How does a nanobody hold on to a small protein whose surface mixes charged and nonpolar groups? Nonpolar side chains gain from being covered, while charges and backbone amides need new partners for any water they give up. The target here is a DUF4248 domain-containing protein from Prevotellaceae. All structures and effects on binding described below are computed, and none has been measured.

The target sequence is: MKKDYISKHDLAHEFFPDAERHVAVNHLMRWINRCPPLVEKLRACGYRTKKRYFSPVQREIIYDFIGDP

The starting nanobody sequence is: QVQLQESGGGLVAAGGSLRLSCAASGNIFDILVVGWYRQAPGKERELVASIRGGRKTNYADSVKGRFTISRDNAKNTVYLAMASLKPEDTAVYYCAAAEISRVYGYEPRIEEYQYWGQGTQVTVSS

Every substitution is in the binder, and each variant is built on and compared with the baseline, the best design so far. The first baseline is the starting nanobody, which has no reliable modelled placement on the target.

What do Asp30→Gln in CDR1 and Ile100→Phe in CDR3 do? The pair is predicted to be harmful. It removes a negative charge and exchanges a branched side chain for an aromatic ring, but neither design docks reliably, so contacts cannot explain the decline.

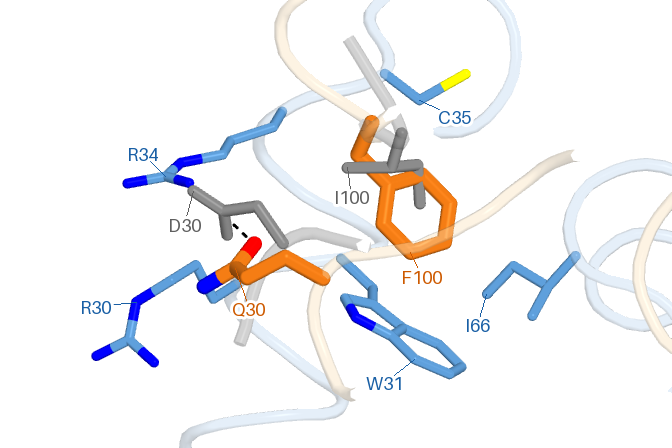
Asp30→Gln and Ile100→Phe are shown with target Arg30, Trp31 and Arg34, with old side chains gray, new ones orange and target residues blue. In every panel, a dashed line is a polar contact in that particular model; the text follows the consensus of the predictions, so the two can differ.

How do Phe29→Tyr and Asp30→Asn fare in CDR1? This variant underperforms in silico. Both substitutions roughly preserve shape, one adding a hydroxyl and the other neutralizing a charge, and the binder's placement remains uncertain.

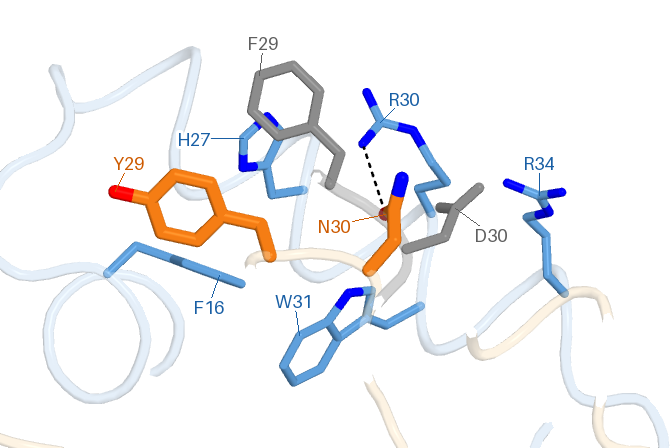
Phe29→Tyr and Asp30→Asn appear with target His27, Arg30, Trp31 and Arg34.

What if CDR1 takes Ile31→Gly and Leu32→Asp? The change is predicted to diminish binding. The loop trades neighbouring hydrophobic side chains for flexibility and a charge. Lost nonpolar surface may matter, though there is no dependable complex to confirm it.

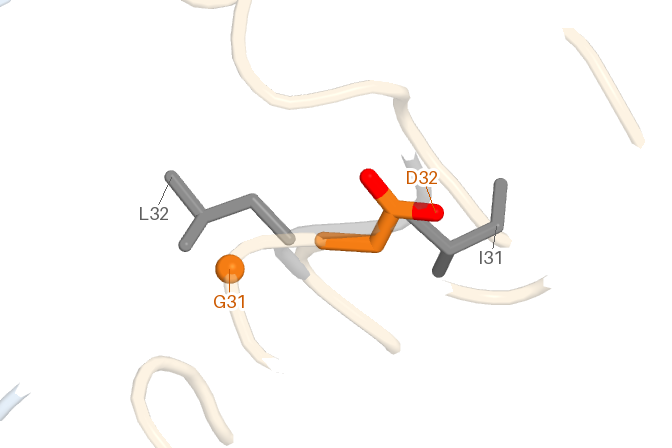
Ile31→Gly and Leu32→Asp are shown with the old binder overlaid on the new placement and no target residue close enough to draw.

What follows from Gly53→Asn in CDR2 and Tyr104→Phe in CDR3? They are predicted to be tolerated, without gain. Adding an amide to one loop and removing a hydroxyl from the other leaves the docking unresolved, and the baseline stays.

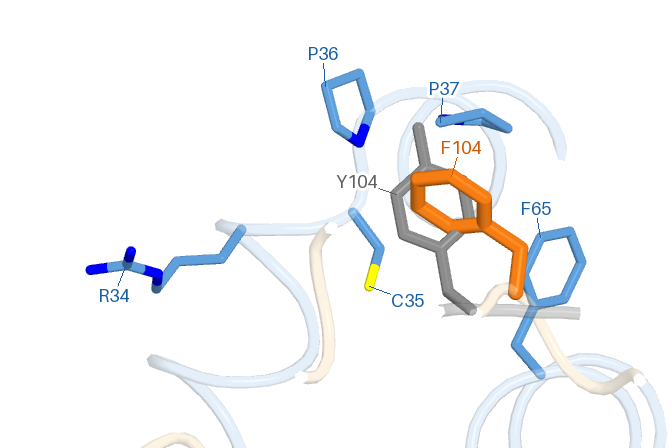
Tyr104→Phe appears with target Pro36, Pro37 and Phe65.

How does Asp30→Ser combine with Ile100→Leu? Together they are predicted to be damaging. Serine removes the CDR1 carboxylate, while leucine shifts a branch point in CDR3. Without a settled interface, the cause stays open.

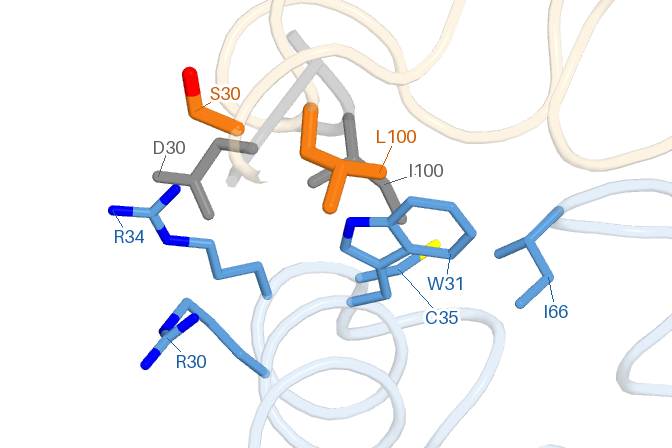
Asp30→Ser and Ile100→Leu are drawn with target Arg30, Trp31 and Arg34.

And Asp30→Lys with Ile100→Leu? This charge-reversed variant also underperforms in silico, again without a reliable placement. Every replacement of Asp30 so far accompanies a decline, which suggests that its acid is useful, although none is tested alone.

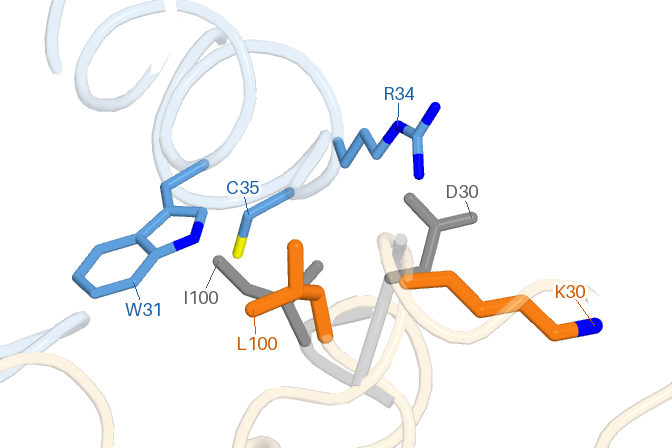
Asp30→Lys and Ile100→Leu appear with target Trp31, Arg34 and Cys35, the old binder overlaid on the new placement.

What is the effect of Arg52→Ile in CDR2 with Tyr104→Gly? The pair is predicted to be harmless, but brings no advance and is not kept. Since neither design docks convincingly, this says little about what these side chains could do in a formed interface.

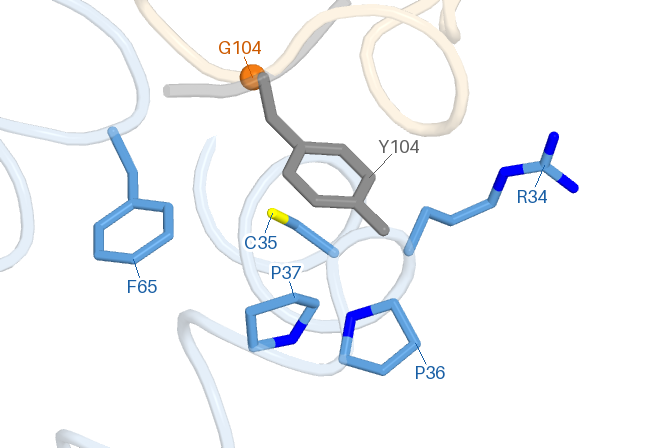
Tyr104→Gly is shown with target Pro36, Pro37 and Phe65.

What happens with Gly54→Trp and Lys56→Arg in CDR2? The modelled interface improves, and the binder now takes a well-defined position. Trp54 lies against target Phe15, Phe16, Trp31 and Pro69 and hydrogen-bonds to the backbone of target Phe15, while its own backbone pairs with that of target Asp68. Binder Arg56 forms a salt bridge with target Asp68, rests on target Gly67 and hydrogen-bonds to the backbone of target Tyr63.

An indole offers a broad nonpolar face and a hydrogen-bond donor, and a guanidinium suits both carboxylates and carbonyls. Either or both could anchor the loop, and both enter the baseline.

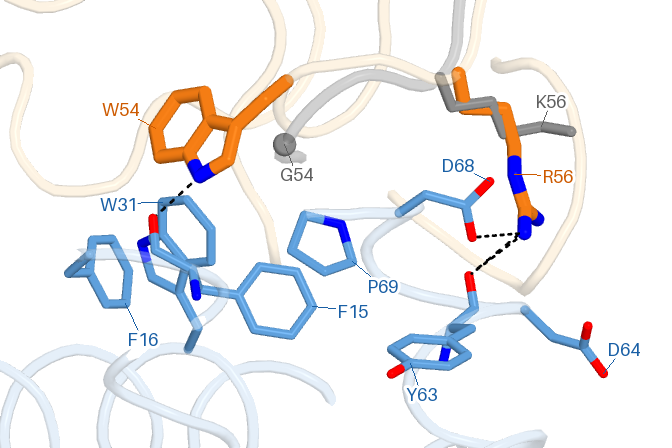
Gly54→Trp and Lys56→Arg appear with target Phe15, Phe16, Trp31, Tyr63, Asp68 and Pro69.

How does this baseline respond to Asp30→Glu and Trp54→Tyr? The modelled interface deteriorates sharply. Binder Asp30 had formed salt bridges with target Arg30 and Arg34, and Trp54 had sat among the target's aromatic rings, but the variant has no dependable placement. Keeping charge and aromatic character is apparently not enough when reach and shape change.

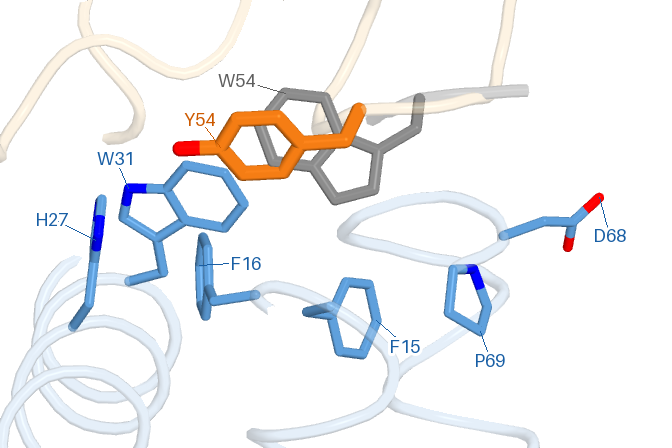
Trp54→Tyr is drawn with target Phe15, Phe16, Trp31 and Pro69.

What do Arg52→Ala and Arg55→Phe do to CDR2? They are predicted to be severely damaging. In the baseline, Arg52 hydrogen-bonds to the backbone of target Asp64 and leans on target Ile66, while Arg55 lies against target Pro69 and bonds to its backbone. Neither new side chain can donate a hydrogen bond, which may be why the defined docking disappears.

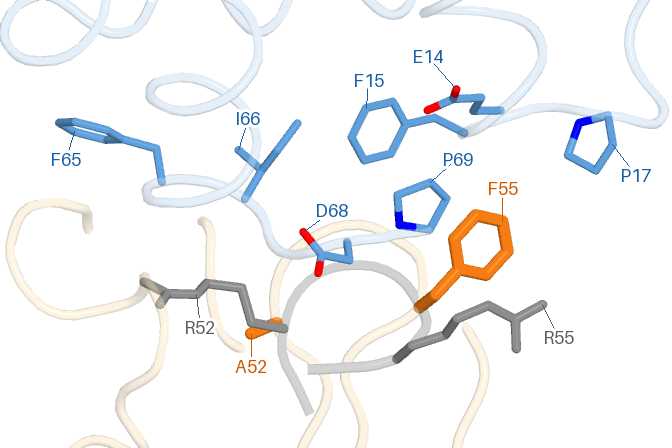
Arg52→Ala and Arg55→Phe appear with target Phe15, Ile66, Asp68 and Pro69.

What about Arg52→Asn with Tyr104→Lys? The variant underperforms in silico. It cannot be placed reliably, whereas the baseline sets Arg52 against target Asp64 and Ile66, and Tyr104 against target Pro37. Asparagine may be too short to stand in for arginine, though the lysine could also contribute.

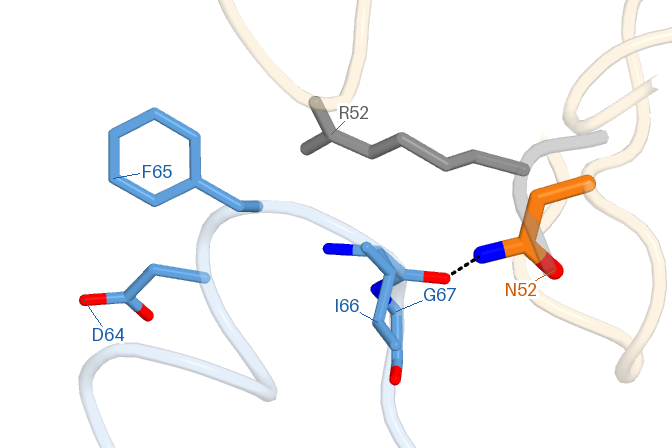
Arg52→Asn is shown with target Asp64, Phe65, Ile66 and Gly67.

How do Val103→Met and Tyr104→Asn fare in CDR3? They are predicted to be advantageous and are carried forward. Val103 had rested on target Phe65 and Tyr104 on target Pro37. Now Met103 only grazes target Cys35, Pro37 and Phe65, and Asn104 just brushes that same phenylalanine. These lighter contacts do not explain the gain. It may arise in CDR2, where binder Arg56 adds a salt bridge to target Asp64 and closer contact with target Asp68.

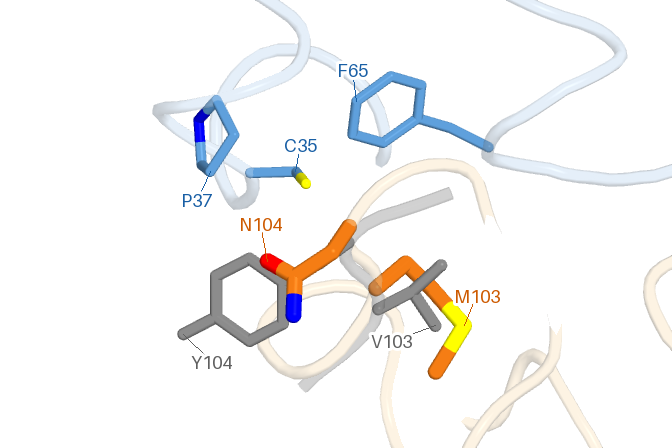
Val103→Met and Tyr104→Asn appear with target Cys35, Pro37 and Phe65.

What comes of Ile31→Val in CDR1 and Ser101→Gly in CDR3? This trimming is predicted to diminish binding. Before and after, the positions only skim target Trp31 and Arg34, respectively, so local contacts offer no explanation. Farther away, binder Arg56 loses its packing against target Asp68.

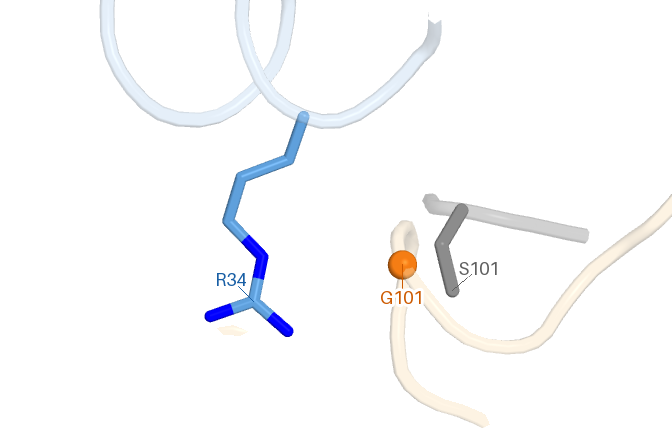
Ser101→Gly is drawn with target Arg34.

What if CDR1 receives Phe29→Leu and Leu32→Val? The variant outperforms in silico and becomes the baseline. Like the phenylalanine, Leu29 lies against target His27 and Arg30 and uses its backbone to hydrogen-bond with target His27 and Trp31. Val32 keeps contact with target Trp31 but gives up target Ile66. Meanwhile, binder Arg52 gains a main-chain hydrogen bond with target Asp68, and binder Met103 settles onto target Phe65. Smaller CDR1 side chains may let the other loops seat more closely.

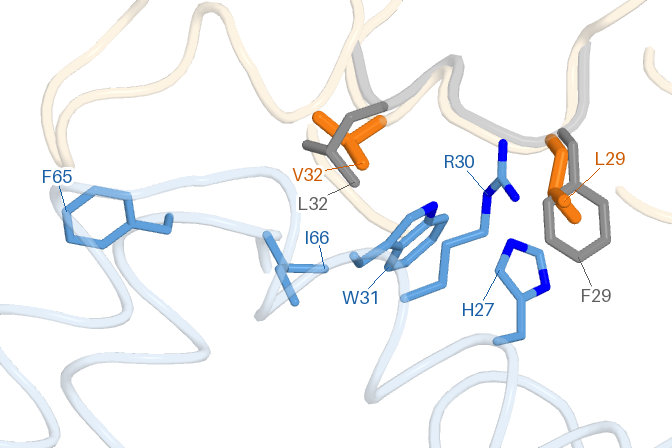
Phe29→Leu and Leu32→Val appear with target His27, Arg30, Trp31 and Ile66.

What is the result of Ile31→Thr with Arg52→Val? The pair is predicted to be very harmful. Thr31 loses the isoleucine's faint contact with target Trp31. Val52 still meets target Ile66 but lacks the arginine's hydrogen bonds to target Asp64 and Asp68 and its contact with target Gly67.

Binder Gly53 and Trp54 also lose their backbone pairing with target Ile66 and Asp68, and binder Leu29 no longer rests on target His27. New contacts from binder Arg56 and Ile100 do not compensate. A plausible reading is that Arg52 holds CDR2 in register with the target's C-terminal tail.

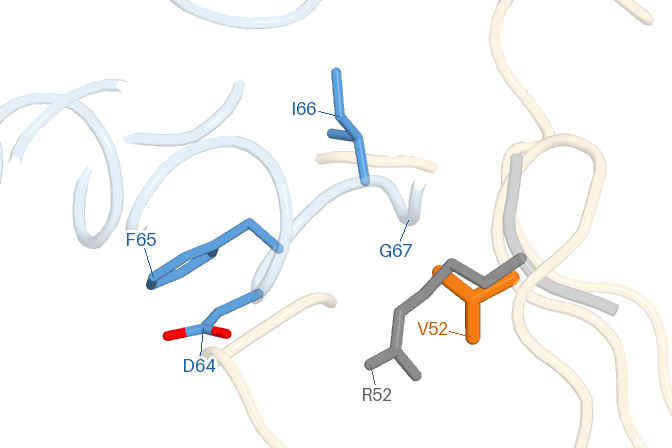
Arg52→Val is shown with target Asp64, Phe65, Ile66 and Gly67.

How do Arg55→Tyr in CDR2 and Gly105→Val in CDR3 compare with the baseline? The modelled interface deteriorates. Tyr55 keeps the main-chain bond to target Asp68 and still covers target Pro69, but no longer hydrogen-bonds to that proline. Val105 presses on target Asp64 and Phe65, which glycine hardly reached. Among other shifts, binder Asn104 replaces Met103 against target Phe65. The added packing seems not to repay the disturbed bonding in CDR2.

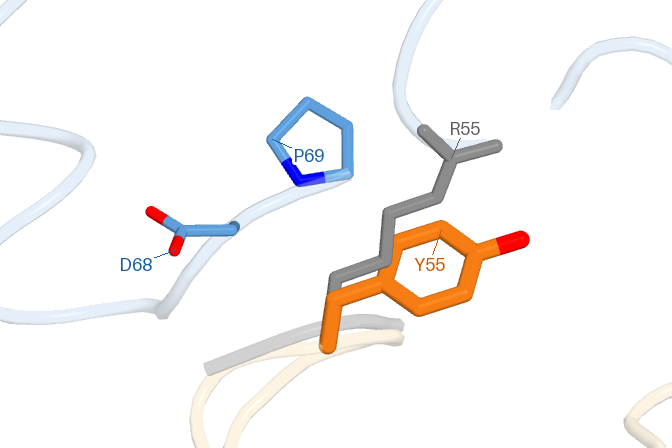
Arg55→Tyr appears with target Asp68 and Pro69.

What do Asp30→Glu and Asn104→Ser bring? They are predicted to be damaging. Binder Asp30 pairs with both target Arg30 and Arg34, whereas Glu30 keeps only the latter, and binder Leu29 also loses its packing on target Arg30. Position 104 stays at the fringe of target Phe65, so the longer acid is the likelier cause.

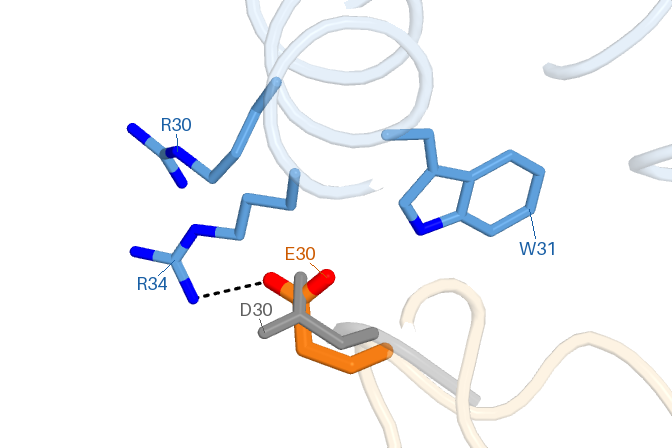
Asp30→Glu is drawn with target Arg30, Trp31 and Arg34.

How does Trp54→Thr fare alongside Met103→Val? The combination is predicted to diminish binding. Thr54 retains the contacts with target Asp68 and Pro69, but hydrogen-bonds to the backbone of target Pro69 instead of Phe15. Val103 meets target Phe65 as methionine does. Binder Arg52 and Arg55 both lose contacts along the target's tail, suggesting that tryptophan helps position its neighbours.

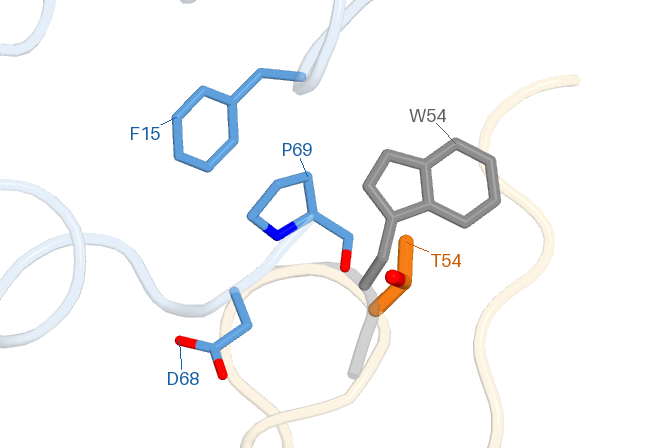
Trp54→Thr appears with target Phe15, Asp68 and Pro69.

What happens with Ile100→Val and Gly105→Phe in CDR3? They are predicted to be tolerated, and the baseline is unchanged. Val100 keeps target Trp31 but loses target Cys35, and Phe105 gains packing on target Phe65 as binder Met103 loses it. These exchanges may cancel out, despite added contacts from binder Val32, Arg52 and Trp54.

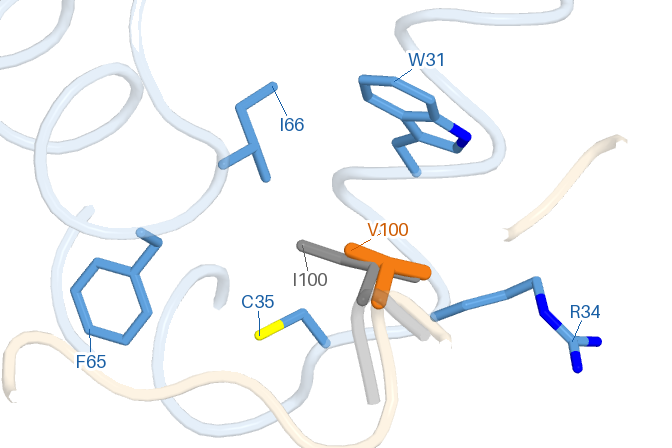
Ile100→Val is shown with target Trp31, Cys35, Phe65 and Ile66.

The best design overall carries Phe29→Leu, Leu32→Val, Gly54→Trp, Lys56→Arg, Val103→Met and Tyr104→Asn. It far outperforms the starting nanobody in silico, and its interface is modelled with confidence.

Its sequence is: QVQLQESGGGLVAAGGSLRLSCAASGNILDIVVVGWYRQAPGKERELVASIRGWRRTNYADSVKGRFTISRDNAKNTVYLAMASLKPEDTAVYYCAAAEISRMNGYEPRIEEYQYWGQGTQVTVSS

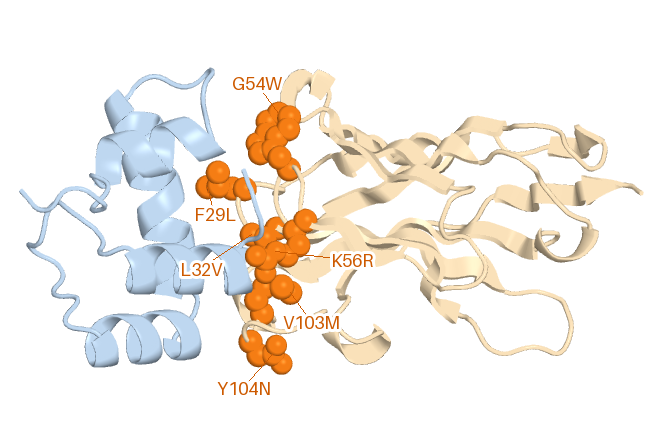
The whole complex is shown with the target pale blue, the binder pale orange and the side chains that differ from the start as orange spheres.

Against this target, the predictions favor a CDR2 whose backbone, from positions 52 to 55, pairs with target Ile66 and Asp68. They favor long hydrogen-bond donors around that pairing: binder Arg52 for the backbone of target Asp64, Arg55 for target Pro69, and Arg56 for the carboxylates of target Asp64 and Asp68. At binder position 54 they prefer tryptophan, which reaches from target Pro69 to the backbone of target Phe15.

In CDR1, they favor a short acid, Asp30, facing target Arg30 and Arg34, flanked by modest aliphatic side chains at 29 and 32 against target His27 and Trp31. CDR3 appears more permissive, with nonpolar Ile100 and Met103 covering target Trp31, Cys35 and Phe65.

The predictions argue against neutralizing or lengthening binder Asp30, shrinking Ile31, replacing Trp54, or giving up Arg52 or Arg55 once the interface has formed. Because the substitutions all come in pairs, each single-position preference remains an inference.